# Fitting a minibinder to a phosphatase surface

How does a small protein grip a nonpolar patch bordered by charges of both signs? It must cover the exposed hydrocarbon while accommodating the acids and arginines around it. The target that poses this problem is a TIGR01244 family phosphatase from Alphaproteobacteria, possibly one domain of the full protein.

Target sequence: MSTPVRITDRLSVSTQPSLGEIGSLPKAGFTTLINNRPDGEDAAQPGTAAEAKAAEAAGLAYRHIPVTGPTITADAIHAFGTAIETAPGPVLAHCKGGTRSLTLYVLHEVLSGRMTPEEVVPFGERHGFDLRGALVWLARHAG

The 80-residue starting binder: SRAFRRAQLKALIYLLAFVAYAKRGFDVQELKRELREALRRFVHEYHHEKRHHPMSEAAKREAEDLIRKAREALAKVPDN

Computed backbone of the complex, before any changes:
Amino acid sequence: MSTPVRITDRLSVSTQPSLGEIGSLPKAGFTTLINNRPDGEDAAQPGTAAEAKAAEAAGLAYRHIPVTGPTITADAIHAFGTAIETAPGPVLAHCKGGTRSLTLYVLHEVLSGRMTPEEVVPFGERHGFDLRGALVWLARHAG
Amino acid sequence: SRAFRRAQLKALIYLLAFVAYAKRGFDVQELKRELREALRRFVHEYHHEKRHHPMSEAAKREAEDLIRKAREALAKVPDN
């Protein structure tokens, strides 16, 4: 797992954690793990059932909101934003590389009116992410 | 109107996506086609809005700037 990248006071994003790394997340101050990765992407990935079990054993709240770039829906964006807003404390969100998790965040911010489309790519660059895919999503779903 | 604002937003977002990908040297032909279509719809809605609703000079300038920037961006990337 990459070192979590802090996005807000309530949200960090990372690459795929191991099951052991999930068990250590409460020591890092996280209360909630969101998995944005569909099962079956890579043979070595733990999968949501194993992640949920490791999170539960560690006392973490766990949510599975799987997306790919082409499959992001407005419902997934809303569920992601709501999960962060209602979490009891800091949230770690992950996919394979962290980009899809951050894409869901910025899409939620744009749809909520807190971020303009022009801010999206510079925001990603400041955090080390390529968010051009978020612009494509907005272009296809704008209006 | 809602149709004007929706078309303006869509044209802006396709322009941002097209420019972001064109700067990286990627094949942008699908985004170019999508931007052209969004621009066509926006130009139509802009002329309709001007005829049928009061528009501030600032709103007219913003619309015309978007049209100009989109046309300039499309011209920089040749068709395949």

The binder's first helix lies across target residues P117, L135, V136, L138 and A139, near the charged E118, E125, R132 and R140. Each variant is compared with the current lead, the best design so far, which is initially the starting binder. Swaps always refer to the binder. All structures and binding effects here are computed estimates that only experiments could confirm.

## 1. L9I/K10N/E34A

Is the L9I/K10N/E34A variant predicted to hold the target more tightly?

Result: Seemingly not; its grip loosens greatly. In the lead's first helix, L9 grazes target P117 and K10 rests against target A142, while E34, in the second helix, has no lasting partner. The variant cannot be placed reliably on the target, and no single swap can be blamed.

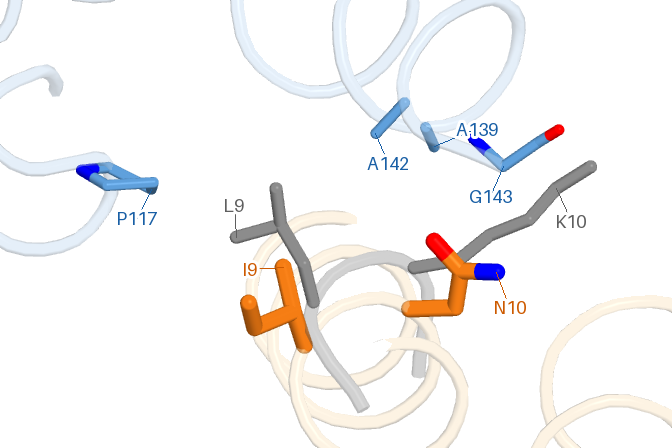
L9I and K10N near target P117, A139, A142 and G143, with old side chains gray, new ones orange and target residues blue. The close-ups each come from a single predicted structure, whose polar contacts are dashed; the text goes by what most predictions agree on, which may be fewer bonds.

## 2. A20W

True or false: A20W is expected to cost the binder some of its binding.

Result: True, and the predicted loss is large. A20, in the first helix, sits against target R132. With tryptophan there, no dependable bound arrangement emerges, probably because the rigid double ring cannot fit where a methyl group does.

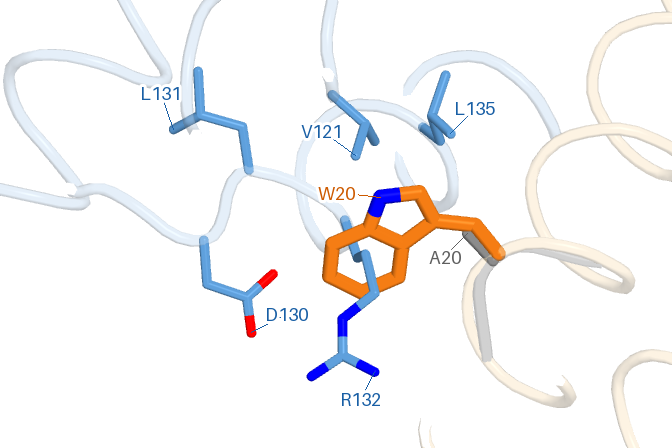
A20W laid onto the earlier design's pose, near target V121, R132 and L135.

## 3. A17R

Is predicted binding lower or higher after A17R?

Result: Much lower. A17, midway along the first helix, touches target L135. Arginine meets V136 instead, and the binder shifts on the target. A long, charged side chain seems ill suited to this close, nonpolar spot.

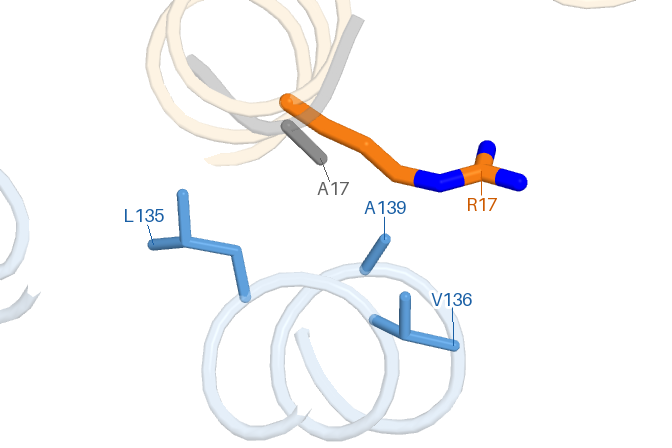
A17R beside target L135, V136 and A139.

## 4. R36E

Suppose R36E were present. Would the modelled binding become poorer?

Result: No, far better. Position 36, in the second helix, has no persistent target contact as either residue. Elsewhere, binder Y14 gains contact with target R140 and binder Y21 hydrogen-bonds to the backbone of target G133, while binder L16 leaves target L135. Reversing the charge may steady the binder or suit the target's arginines at a distance, but the contacts do not establish a cause. This variant becomes the current lead.

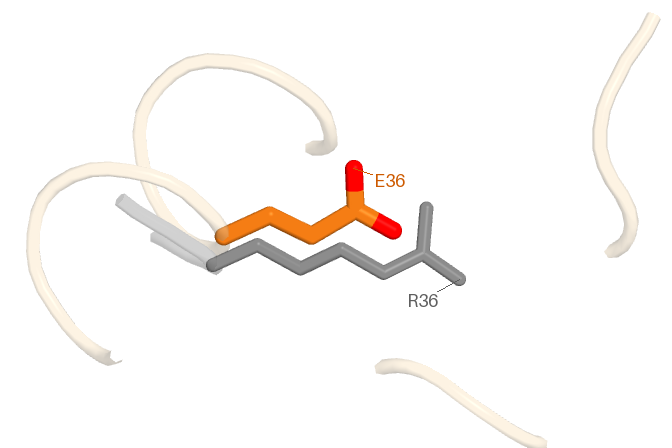
R36E, with no target residue close enough to be drawn.

## 5. Y21L

Does the Y21L variant hold on more tightly in the prediction?

Result: Seemingly not; it is far looser. Y21, late in the first helix, lies against target R132 and V136 and hydrogen-bonds to the G133 backbone. Leucine still touches R132 and V136 but cannot make that bond. Losing the hydroxyl, the flat ring or both probably accounts for the drop.

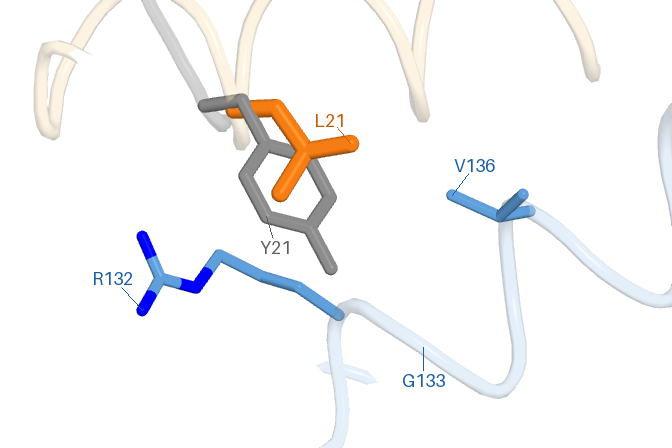
Y21L beside target R132, G133 and V136.

## 6. A17S

True or false: A17S would reduce the computed binding.

Result: True, and by a lot. Alanine's contact with target L135 gives way to a complex too uncertain to interpret. Serine is barely larger, so size alone is an unlikely explanation. Its hydroxyl may be costly to bury against a leucine, and serine also favors helices less than alanine does.

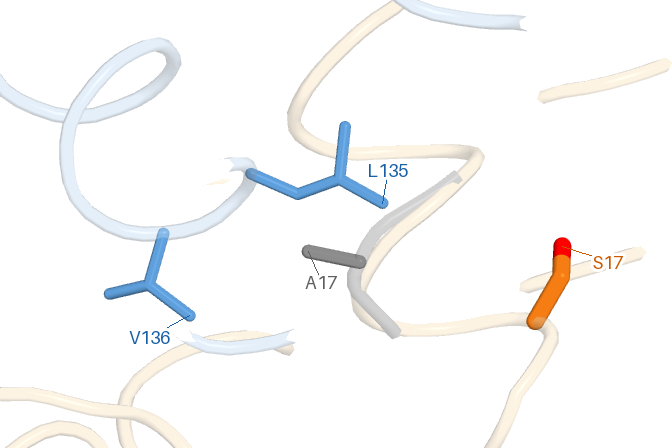
A17S laid onto the earlier design's pose, near target L135 and V136.

## 7. L12F/I13L/A20E

Is binding expected to be lower or higher after L12F/I13L/A20E?

Result: Higher. All three swaps are in the first helix. F12 settles against target E118, which L12 only brushes. L13 keeps isoleucine's contacts with target P117, L138 and A139, though not L135. E20 reaches beyond target R132 to V121 and L135, perhaps because its flexible stem can cover nonpolar surface while its charge stays near the arginine.

Binder L9 also meets target A142, K10 hydrogen-bonds to the target A139 backbone, and L16 regains target L135. The credit belongs to the swaps as a group, and all three pass into the new lead.

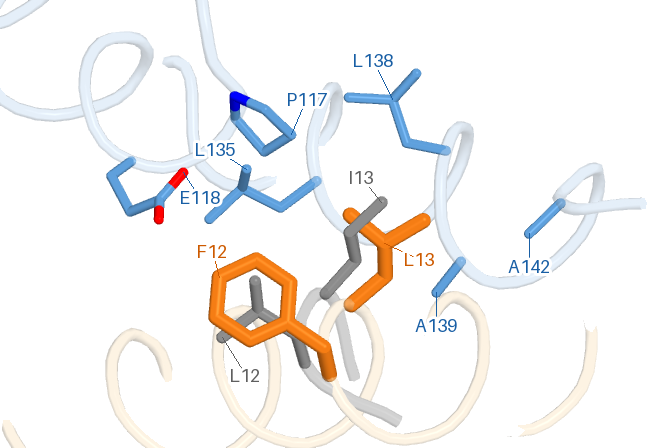
L12F and I13L near target P117, E118, L135, L138 and A139.

## 8. N80D

Suppose the binder carried N80D. Would it be predicted to bind more poorly?

Result: No, about as well as before. Neither side chain at the binder's final position engages the target, and the added charge makes no evident difference. The lead keeps N80.

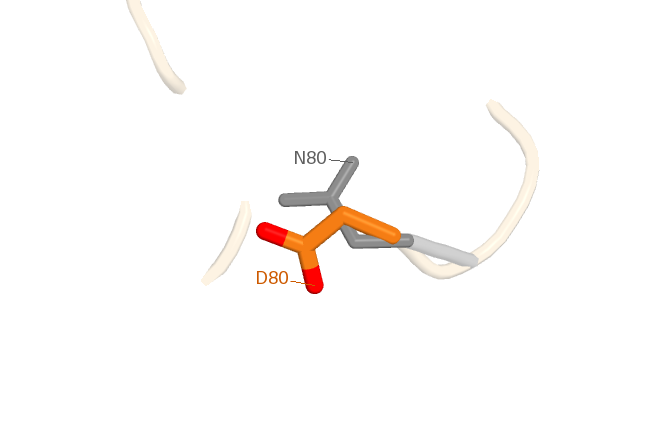
N80D, with no target residue near enough to appear.

## 9. L9K/L16I/Y21F

Is the L9K/L16I/Y21F variant expected to grip more tightly?

Result: Seemingly not; its hold weakens sharply. Along the first helix, K9 only skims target A142, where leucine makes firm contact. I16 keeps target E118 and L135 but loses P117. F21 touches target R132 and V136 as tyrosine does, and the G133 hydrogen bond is already absent from this lead's model. Thinner nonpolar contact is a plausible cause, but the swaps cannot be judged separately.

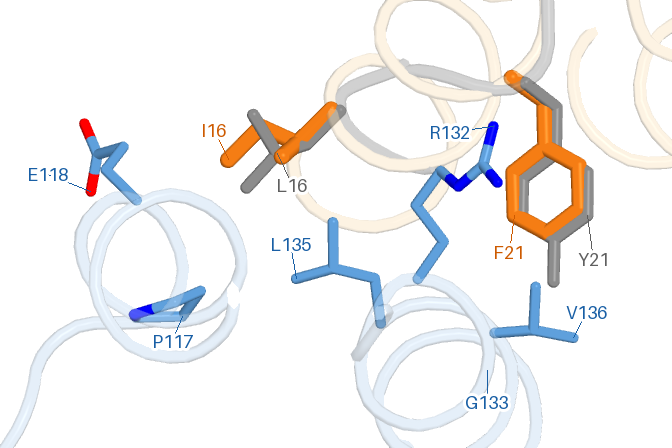
L16I and Y21F near target P117, E118, R132, L135 and V136.

## 10. F26W

True or false: F26W is predicted to give up some binding.

Result: True, a great deal. F26, in the loop after the first helix, leans on target R132. Tryptophan fails to hold that contact, and the salt bridge from binder R24 to target E125 also disappears. The larger ring may unsettle this end of the interface.

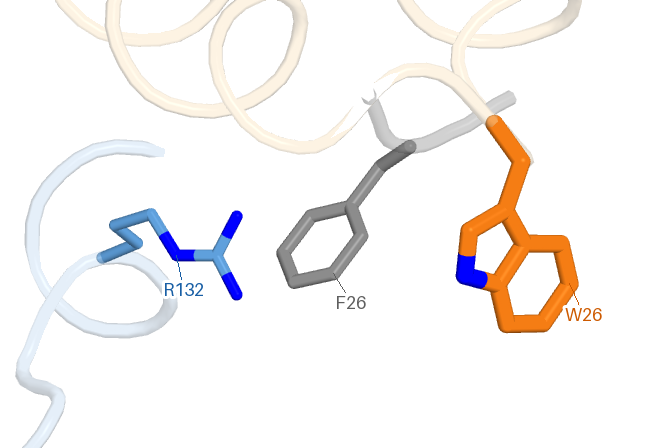
F26W and target R132.

## 11. R6Q/L13H/E20L

Is modelled binding lower or higher after R6Q/L13H/E20L?

Result: Far lower. In the lead's first helix, R6 touches target G143, L13 nestles among P117, L138 and A139, and E20 spans V121, R132 and L135. The variant has no trustworthy placement. A polar histidine in the nonpolar patch is a reasonable suspect, though either other swap could contribute.

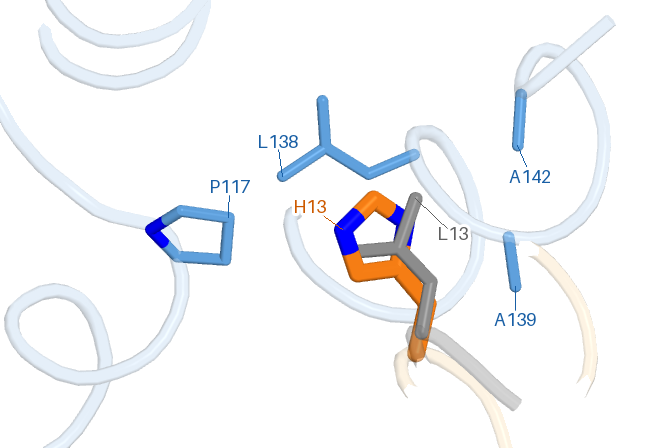
L13H near target P117, L138, A139 and A142.

## 12. L16V

Suppose L16V were present. Would the computed binding be poorer?

Result: Yes, much poorer. From the first helix, L16 reaches target P117, E118 and L135, whereas valine retains only L135. Although still nonpolar, it appears too short to bridge the target's neighboring helices.

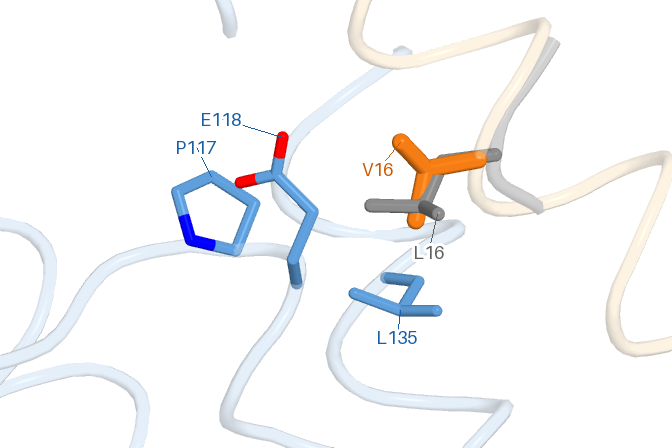
L16V beside target P117, E118 and L135.

## 13. F26D

Does the model have the F26D variant holding on more tightly?

Result: Seemingly yes. Aspartate replaces the loop's ring contact with a salt bridge to target R132, and binder R24 gains a salt bridge to target D130. Since R24 and R132 are both positive and close together, a nearby acid may also ease their repulsion. F26D joins the current lead.

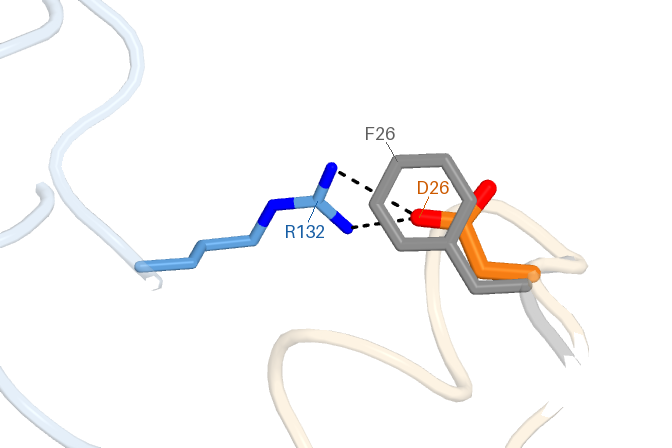
F26D and target R132.

## 14. K10Y

True or false: K10Y would cost the binder some predicted binding.

Result: True, binding is lost. K10, early in the first helix, hydrogen-bonds to the backbone of target A139 and R140. Tyrosine bonds to the A142 backbone instead and lies against A142 and G143, while binder R6 loses G143. Lysine's positive tip probably suits the backbone carbonyls exposed at the end of the target helix better.

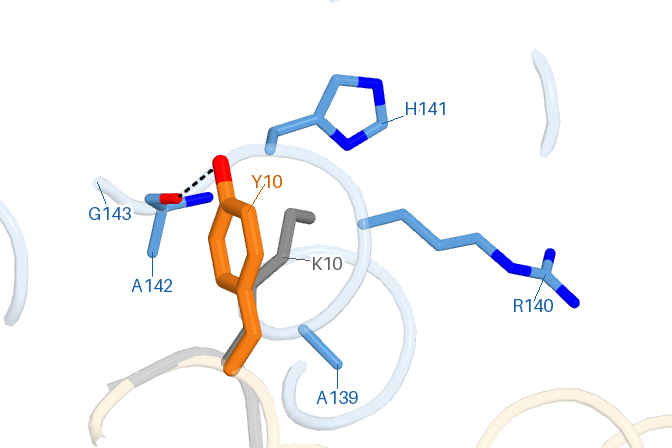
K10Y near target A139, R140, A142 and G143.

## 15. F12H

Is computed binding lower or higher after F12H?

Result: Neither; essentially the same. In the first helix, histidine trades phenylalanine's surface contact with target E118 for a hydrogen bond to it. This position appears to accept either kind of interaction. The lead retains F12.

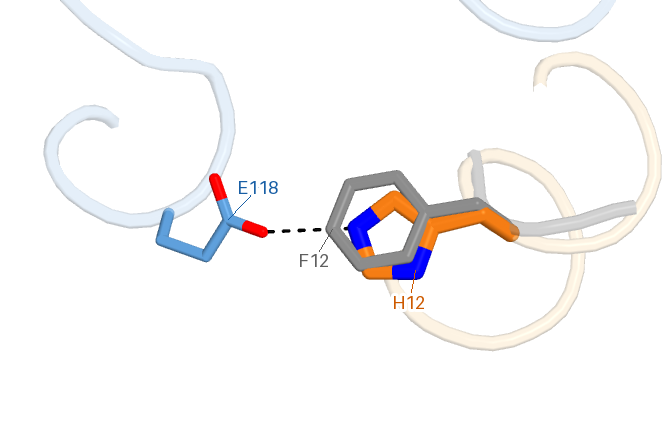
F12H beside target E118.

## 16. E30A

Suppose E30A were introduced. Would binding be expected to suffer?

Result: No, it stays about as good. E30, in the second helix, forms a salt bridge with target R140, whereas alanine has no stable partner. The bridge may be dispensable because binder E34 also pairs with R140 in the lead, and because water weakens exposed charge pairs. E30 stays in the lead.

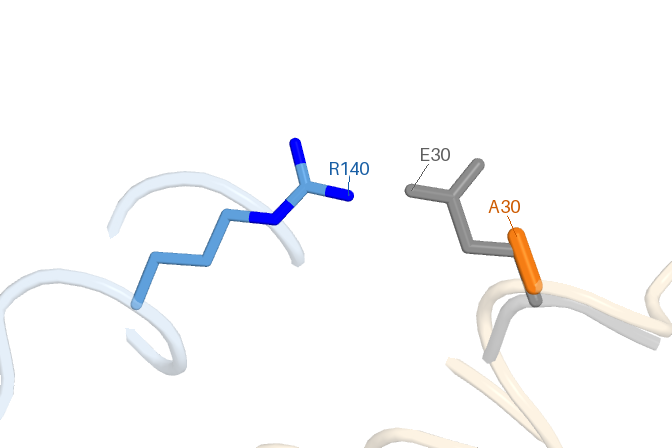
E30A and target R140.

## 17. L16I

Is the L16I variant predicted to cling more tightly?

Result: Seemingly not; its grip stays similar. Isoleucine drops the contact with target E118 but keeps P117 and L135. Valine, and isoleucine in variant 9, both lose P117 in designs that fare badly, which suggests that reaching the proline matters. The lead keeps L16.

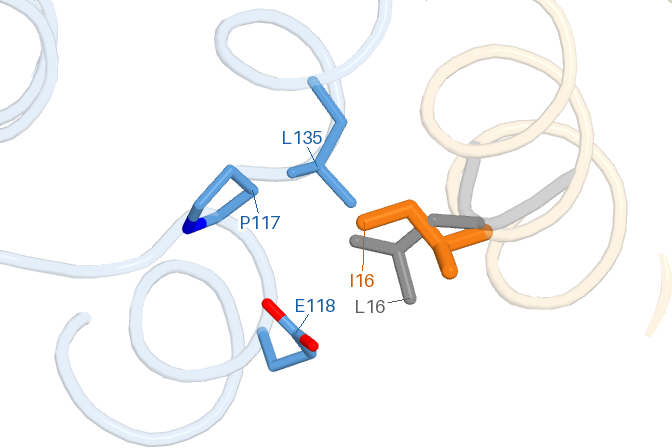
L16I beside target P117, E118 and L135.

## 18. K10H/A17M/D26E

True or false: K10H/A17M/D26E would take away some modelled binding.

Result: True, and the loss is large. H10 scarcely reaches target A139 and lacks lysine's backbone hydrogen bonds. M17 touches target L135 and V136, as alanine does in the lead, and E26 preserves the salt bridge with target R132.

Elsewhere, binder Y14 loses target R140, Y21 loses its bond to target G133, and E20 leaves target L135 and comes near the like charge of target E125. Methionine's bulk may nudge the helix out of place, but no swap is tested alone.

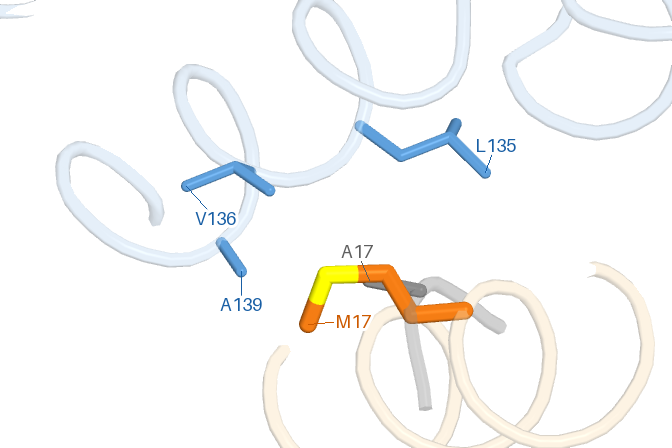
A17M beside target L135, V136 and A139.

## What this target wants from a binder

The best design overall is variant 13, which carries L12F/I13L/A20E/F26D/R36E. It is predicted to bind far better than the starting binder, and its interface is modelled with confidence.

Final sequence: SRAFRRAQLKAFLYLLAFVEYAKRGDDVQELKRELEEALRRFVHEYHHEKRHHPMSEAAKREAEDLIRKAREALAKVPDN

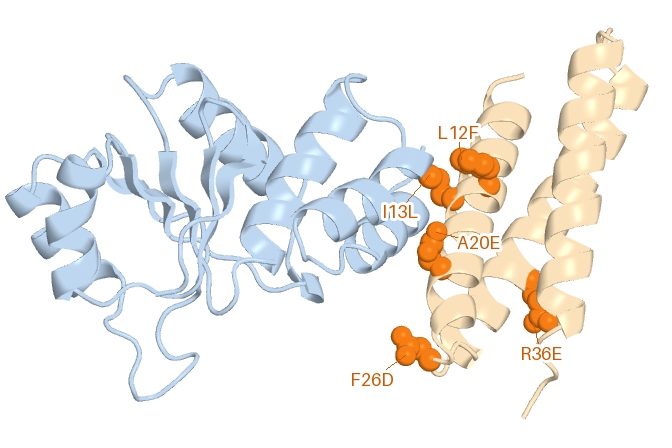
The whole final complex, with the target pale blue, the binder pale orange and side chains that differ from the start as orange spheres.

The predictions favor a closely fitted nonpolar face on the binder's first helix. Leucine at 13 covers target P117, L138 and A139, leucine or isoleucine at 16 spans P117 and L135, and alanine at 17 sits against L135 and V136. Valine at 16 and arginine or serine at 17 are best avoided.

Around this face, they favor lysine at 10 for the backbone of target A139 and R140, and tyrosine at 21 for R132, G133 and V136. Near target R132, the preferred side chains are acidic: aspartate at 26 and glutamate at 20, though the latter succeeds only as part of a group. Tryptophan at either position is disfavored, as are tyrosine at 10 and leucine at 21.

Positions 12, 30 and 80 tolerate the swaps tried, even when a salt bridge is lost. Glutamate at 36, meanwhile, brings a large predicted gain with no steady target contact, so residues outside the interface deserve attention too.